# Minibinder variants against an HTH araC/xylS-type domain-containing protein

The target is an HTH araC/xylS-type domain-containing protein from Vibrionales.

Target sequence: MKIVTPLLSDKESDFNSVIINKISHYFSIANFKQDISIISNLDVRLVFFILNTPDKIQLLTMALSICENLNKRIVIICSDPLPNIVRNHKNIFFIIETNSNHLTSQFEELKAKTRHMFESHFDIDRDTNNNNQLPVKAFTSEVVNFVMDNINKEIRETEIAEKCHCSTTYFSKKFHLHFGVSFRDFVCDKRILLAKKLIEADTESKIAVIAYQCGYKDVSYFSRIFKKRTGVTPASYRRACTDNGKQRT

Starting binder: SDKEVKILDLLFKMAAKEAEKSPELKKFFEEFIVKQYVKMKKAGPKSSKELMKKLLKLLMKFFIRASLR

Predicted starting complex, target first:
Amino acid sequence: MKIVTPLLSDKESDFNSVIINKISHYFSIANFKQDISIISNLDVRLVFFILNTPDKIQLLTMALSICENLNKRIVIICSDPLPNIVRNHKNIFFIIETNSNHLTSQFEELKAKTRHMFESHFDIDRDTNNNNQLPVKAFTSEVVNFVMDNINKEIRETEIAEKCHCSTTYFSKKFHLHFGVSFRDFVCDKRILLAKKLIEADTESKIAVIAYQCGYKDVSYFSRIFKKRTGVTPASYRRACTDNGKQRT
Amino acid sequence: SDKEVKILDLLFKMAAKEAEKSPELKKFFEEFIVKQYVKMKKAGPKSSKELMKKLLKLLMKFFIRASLR
Repeated sequence: MKIVTPLLSDKESDFNSVIINKISHYFSIANFKQDISIISNLDVRLVFFILNTPDKIQLLTMALSICENLNKRIVIICSDPLPNIVRNHKNIFFIIETNSNHLTSQFEELKAKTRHMFESHFDIDRDTNNNNQLPVKAFTSEVVNFVMDNINKEIRETEIAEKCHCSTTYFSKKFHLHFGVSFRDFVCDKRILLAKKLIEADTESKIAVIAYQCGYKDVSYFSRIFKKRTGVTPASYRRACTDNGKQRT
Repeated sequence: SDKEVKILDLLFKMAAKEAEKSPELKKFFEEFIVKQYVKMKKAGPKSSKELMKKLLKLLMKFFIRASLR
């Protein structure tokens, strides 16, 4: 499992989606906007900071102070050169200049320089990225187990936060950091994933039974969500699976 | 029941195919899925409901893990 890196910015509202997409090609990121408090999270070793307004460096200066106090590193993404007093800060690991013709090579250099930060969590017997153990981390394992144990029931974020001995707010931020999406969206996506697998494996049970197994009490609602997420109704999905995979034996 | 075993057999085959996509998934499949599948088959035609539930949970966990890359 890849380590998710927080993305911060000096702007409250929407970031330039082009640069965010470029970062995402090389790194798994979670957007925390202006919430520099995420730097204090024990699972964070590196952060990205997009500086949109180079003459307004107050938030960046605060983020750098936190990084210095906690011995953490920051990658700055900016279009304009940083002031010298900030540019030489010892906790700045790397600077990506978005106006450069060599943006791709800058990201490739950064990826190479950060490889040890992402690989030190795994045994030497791993080939590429993730280990073969049931979970990469205890937190990830507990979350997956909880979701699977309760996939056909009501799932409350407060309940899993309690099992993790933390507040719901802390759990929500940690979950977003580790999984890259909200807990609600994660559960929905996994329910739909499992519904697809069950439909593929079970050609005889009513769609309502499949919906119930995935935690949906209303087959009409399930069908709408399934179509929204997959593009087709559950019944159409089953017909496509039956036509392609069913053998005449 | 016979229906439940058939569903688990198909999910097992789907997981085996998915496991070939990466060495980490293959190791998880072999260490956890295959072992539980064998336990279910050794219990015979009247496998306990608990063994089948355990296998289903492991299969679903496998598919969630595979979706995480």

All structures and binding outcomes here are computational predictions, and none has been measured.

Variant 1. With L10K and F32D, the binder is predicted to bind far more strongly than the starting design, which has no reliable docking position. On binder helix 1, K10 hydrogen-bonds to the backbone of target E200, which a leucine side chain cannot do, and rests against target A201. Binder D32, on helix 2, makes no lasting contact. Neither mutation is tested alone, and both pass into the new parent.

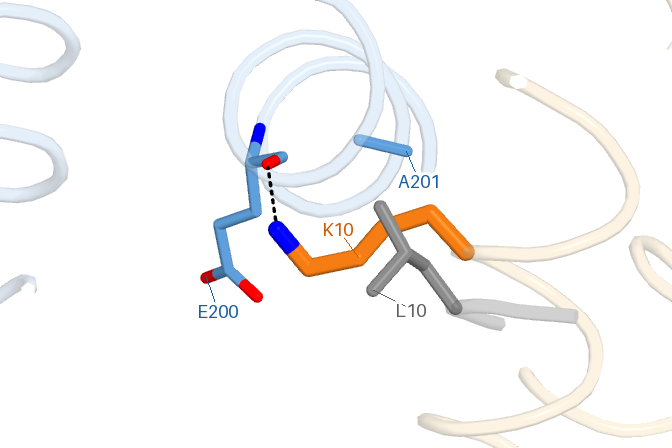
L10K beside target E200 and A201, with the old side chain gray, the new one orange and target residues blue. Here and below, any dashes link polar atoms that lie close in one sampled model; a bond that most other predictions lack is treated as absent in the text.

Variant 2. If R69Q is made, the binder is expected to bind better. Neither side chain at this terminal loop position steadily touches the target, so the effect is probably indirect. Binder K3 trades a hydrogen bond to target S205 for a salt bridge with target E204, binder E18 pairs with target K197, and binder I7 meets target A201. R69Q is kept.

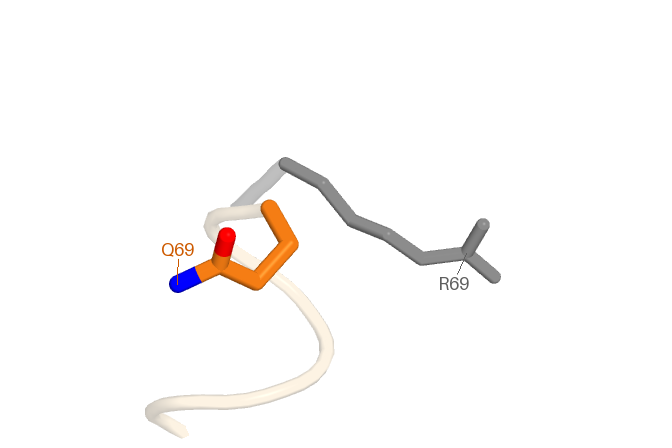
R69Q, with no target residue near enough to draw.

Variant 3. Carrying L11Y and L68F, the binder falls far short of the parent in predicted binding. In the parent, L11 lies against target K197 and A201, and L68, on helix 3, against target V144 and F186. The variant cannot be placed reliably, perhaps because one or both rings are too bulky. Both leucines stay.

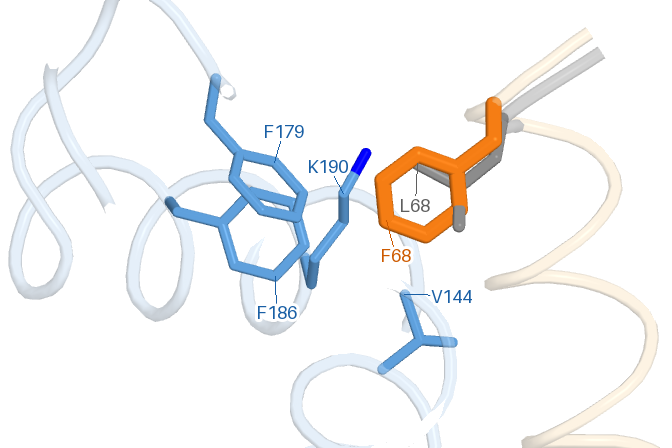
L68F among target V144, F179, F186 and K190.

Variant 4. Due to I7Y and K61I, the modelled interaction is severely undermined. On binder helix 1, Y7 keeps the contacts with target A201 and D202 and adds L198. On helix 3, I61 still touches target M148 but has no charge to keep the salt bridge with target D149. Either the lost charge or the larger ring could be responsible, and the pair is dropped.

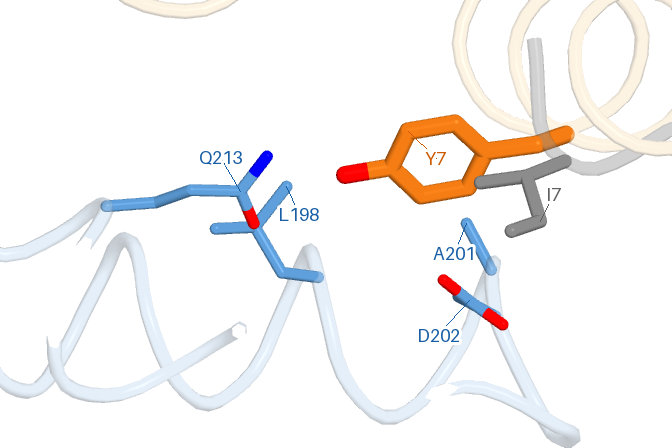
I7Y near target L198, A201, D202 and Q213.

Variant 5. With K10P and L11I, predicted binding is far weaker than the parent's. The parent's two residues cover target K197, E200 and A201, whereas the variant finds no dependable binding mode. Proline lacks lysine's hydrogen-bonding amine and probably distorts helix 1, though isoleucine may also contribute. The parent stands.

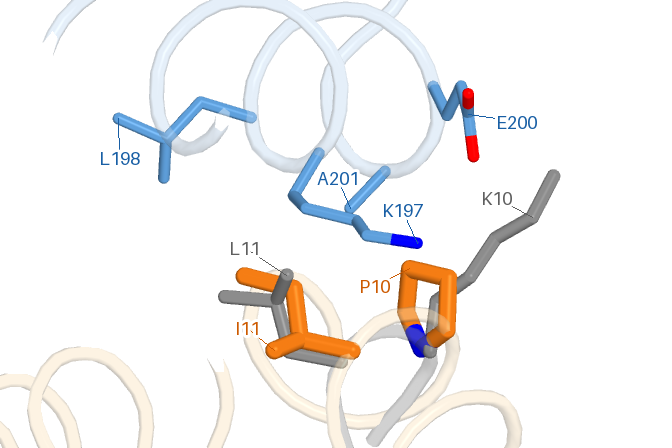
K10P and L11I laid onto the parent's pose, beside target K197, L198, E200 and A201.

Variant 6. If F63H is made, the binder is predicted to bind far worse. Both rings pack from helix 3 against target K197, but binder K3 and E18 lose their salt bridges and binder I64 leaves target I151. The smaller, more polar histidine may be a poorer partner for the hydrocarbon stem of the target lysine. F63 is retained.

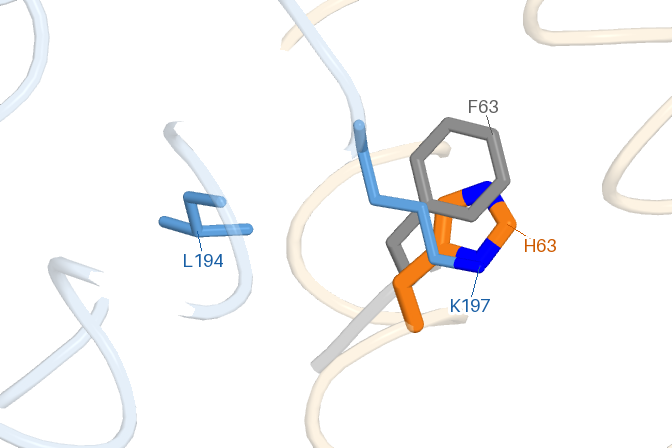
F63H beside target L194 and K197.

Variant 7. Assessed with K10S and L11I, the binder greatly underperforms the parent in the predictions. Both new residues touch target A201, but the short S10 misses the backbone of target E200, and I11 no longer meets target K197. Binder E18 also loses its salt bridge. Shorter reach and altered branching are both plausible causes, and neither mutation is kept.

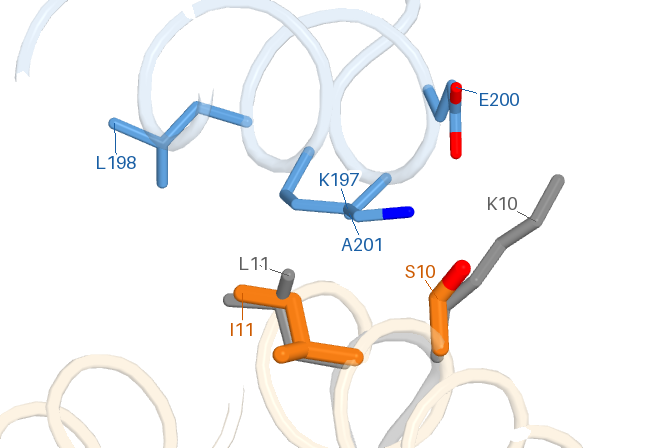
K10S and L11I facing target K197, L198, E200 and A201.

Variant 8. Due to K10W alone, the predicted interaction is greatly weakened. Tryptophan lies against target E200 and A201 without making the backbone hydrogen bond. Binder M14 comes away from target K197 and E200, and binder E18 loses its salt bridge. The position appears to need lysine's long, flexible donor more than bulk, and K10 stays.

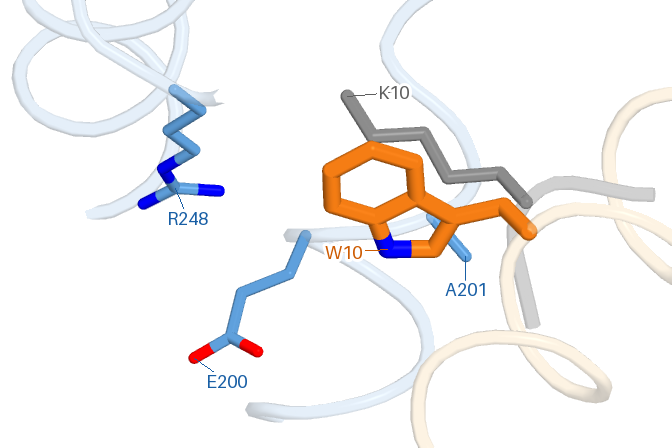
K10W near target E200, A201 and R248.

Variant 9. With L56M and S67M on helix 3, the binder is computed to bind far more weakly and has no trustworthy placement. In the parent, L56 only grazes target L198, while S67 hydrogen-bonds to target K190. Replacing that small hydroxyl with a long nonpolar chain is a plausible cause, although the mutations are not separated. Both are discarded.

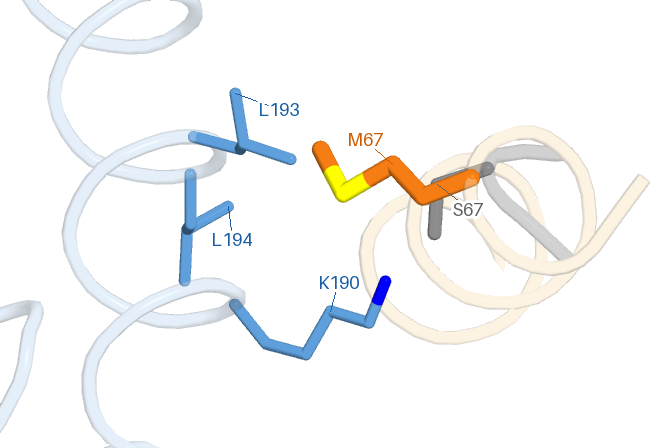
S67M beside target K190, L193 and L194.

Variant 10. If L56K and K57Y are made, predicted binding improves. Binder K56 remains peripheral, brushing target L198 and Q213. Where K57 bonds to the backbone of target D149, Y57 hydrogen-bonds to that residue and also packs against target M148, a dual role suited to a ring bearing a hydroxyl. Binder M60 gains contact with M148 too, while binder K61 exchanges its salt bridge for a hydrogen bond to target N145. This variant becomes the parent.

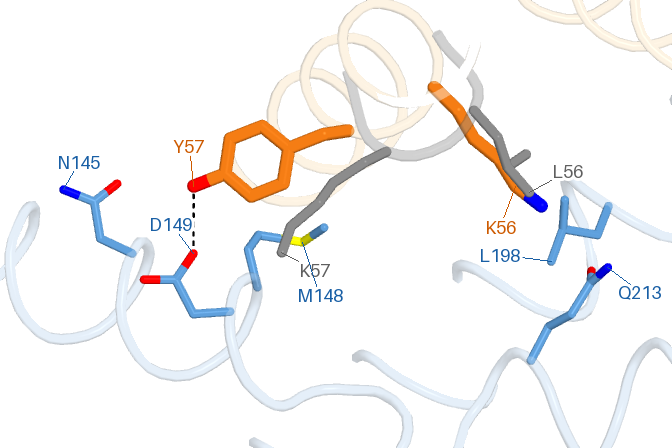
K57Y and L56K with target N145, M148, D149, L198 and Q213.

Variant 11. Carrying K56Y and Y57K, which swap the two side chains, the binder is expected to underperform the parent. Y56 sits more fully against target L198, but K57 only skims target M148 and lacks the hydrogen bond to target D149. Tyrosine therefore seems more useful at position 57 than at 56, and the swap is dropped.

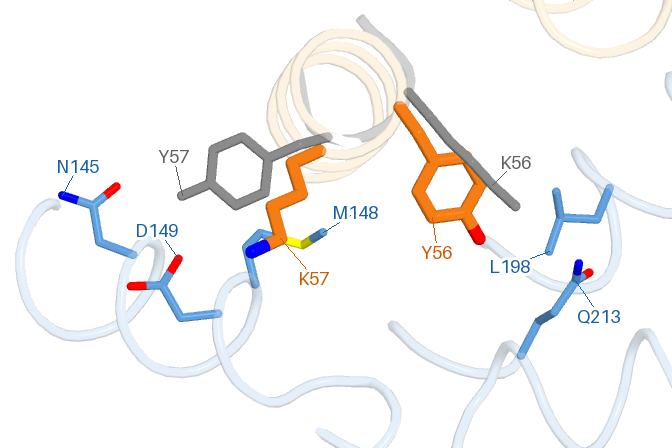
Y57K and K56Y with target N145, M148, D149, L198 and Q213.

Variant 12. Under K56Y and K61T, the modelled interaction is essentially undisturbed. Y56 again turns a glancing contact with target L198 into packing, while the shorter T61 gives up the hydrogen bond to target N145 and scarcely reaches target V144 and M148. The changes may cancel, or both may matter little. The parent is unchanged.

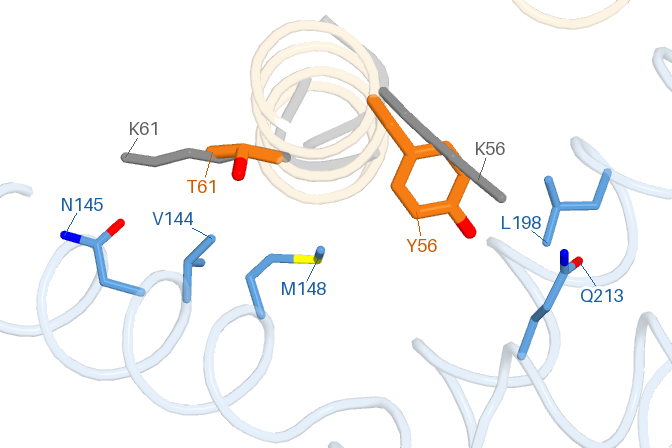
K61T and K56Y near target V144, N145, M148, L198 and Q213.

Variant 13. With I64F, the binder is predicted to bind more weakly than the parent. From helix 3, I64 sits among target V144, M148, K190 and L194. Phenylalanine adds target V147 and F186 but loses L194, while binder M60 parts from target M148 and binder K61 loses its bond to target N145. The ring may displace its neighbours, and I64 is kept.

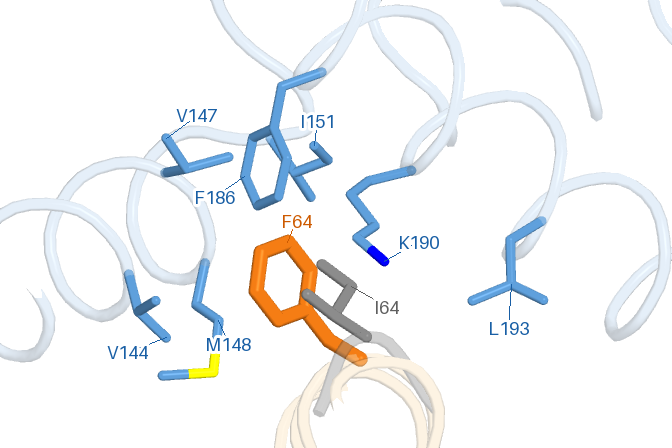
I64F among target V144, V147, M148, F186 and K190.

Variant 14. If M60Q and L68W are made, the binder is expected to bind far worse. M60, on helix 3, covers target M148, L194 and L198, and glutamine loses the last of these. W68 keeps target F179 and F186 and spreads onto M1, T140 and V144, while binder I64 loses its own contact with V144. A polar amide on a hydrophobic patch, crowding by tryptophan, or both could explain the result. Neither mutation goes forward.

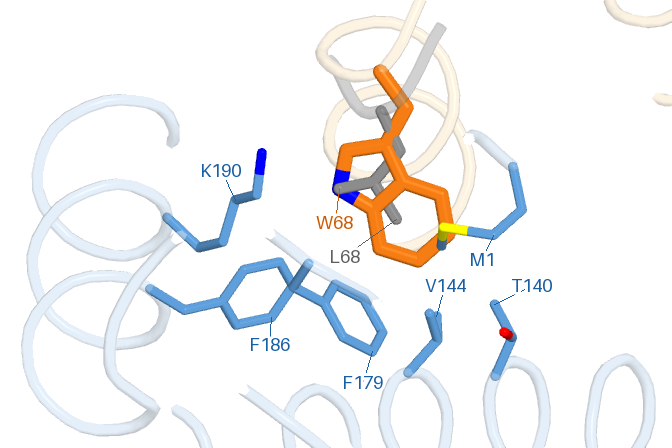
L68W among target M1, T140, V144, F179 and F186.

Variant 15. Assessed with E24M and R65Y, the binder outperforms the parent in predicted binding. E24, on helix 2, has no stable target contact, whereas M24 reaches target F122 and P135. R65, on helix 3, only grazes target S141, V144 and N145, whereas Y65 settles against target F122, L134, V136 and V144. Binder F28 and Q69 also gain contacts, with target L134 and F122 respectively. Together the mutations appear to extend the interface onto hydrophobic loop residues, and both join the parent.

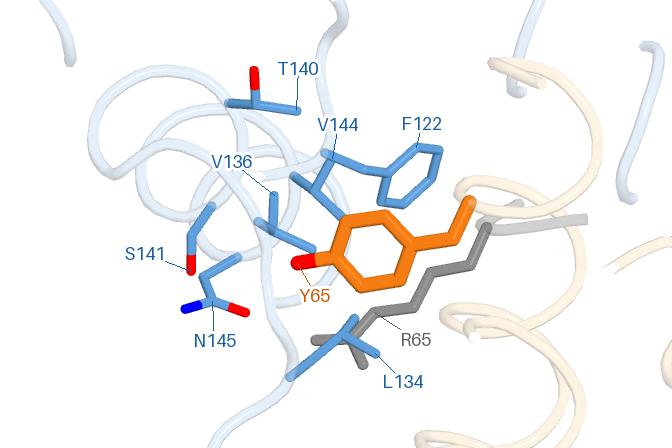
R65Y beside target F122, L134, V136, S141, V144 and N145.

Variant 16. Due to I64W, the computed interaction is sharply undermined. Tryptophan hydrogen-bonds to the backbone of target V144 and adds target V147, I151 and F186, but loses L194. Binder M60 and K61 suffer the same losses as with I64F, and binder F28 leaves target L134. A larger ring with a larger penalty suggests limited room here. The parent is retained.

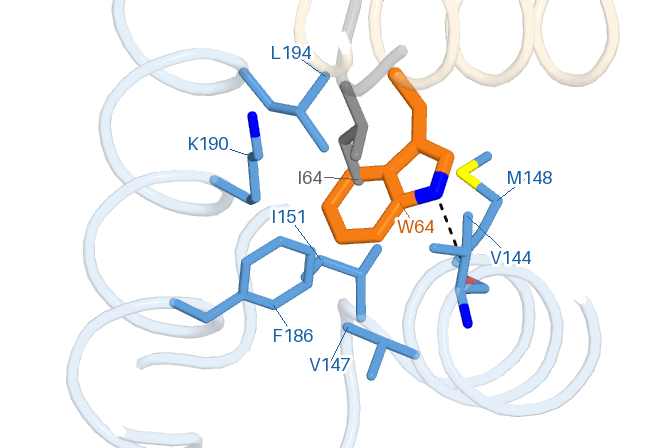
I64W among target V144, V147, M148, I151, F186 and L194.

The best design is variant 15, which carries L10K, E24M, F32D, L56K, K57Y, R65Y and R69Q. Its interface is confidently modelled, and it is predicted to bind far better than the start.

Final binder: SDKEVKILDKLFKMAAKEAEKSPMLKKFFEEDIVKQYVKMKKAGPKSSKELMKKLKYLLMKFFIYASLQ

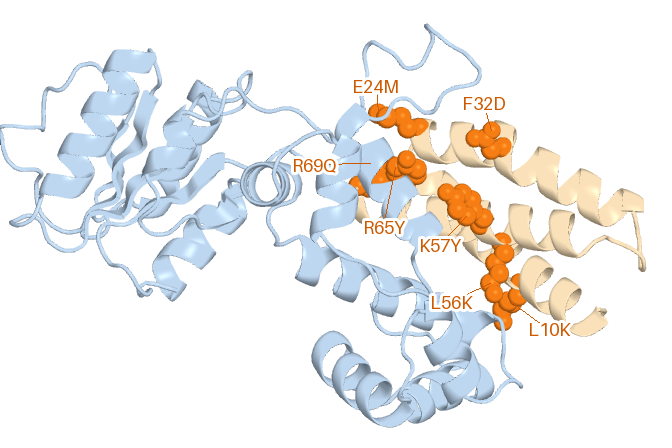
The final complex, with the target pale blue, the binder pale orange and side chains that differ from the start as orange spheres.

Against this target, the predictions favor moderately sized hydrophobic side chains on binder helix 3: M60 and I64 over target V144, M148, L194 and L198, F63 against target K197, and L68 by target F179. On helix 1 they favor lysine at position 10, bonding to the backbone of target E200, with L11 and M14 packed alongside. Binder Y57 and S67 supply hydrogen bonds to target D149 and K190, while binder M24 and Y65 together cover the target's loop residues F122 and L134 to V136. Glutamine is preferred to arginine at binder position 69, for reasons its own contacts do not explain.

The clearest things to avoid in the binder are aromatic rings at 64, histidine at 63 and tryptophan at 10. Replacing I7, L11, M60, S67 or L68 also lowers predicted binding, though that evidence comes only from paired mutations. A bulkier residue that touches more of the target often fares worse in these models when its neighbours lose contact.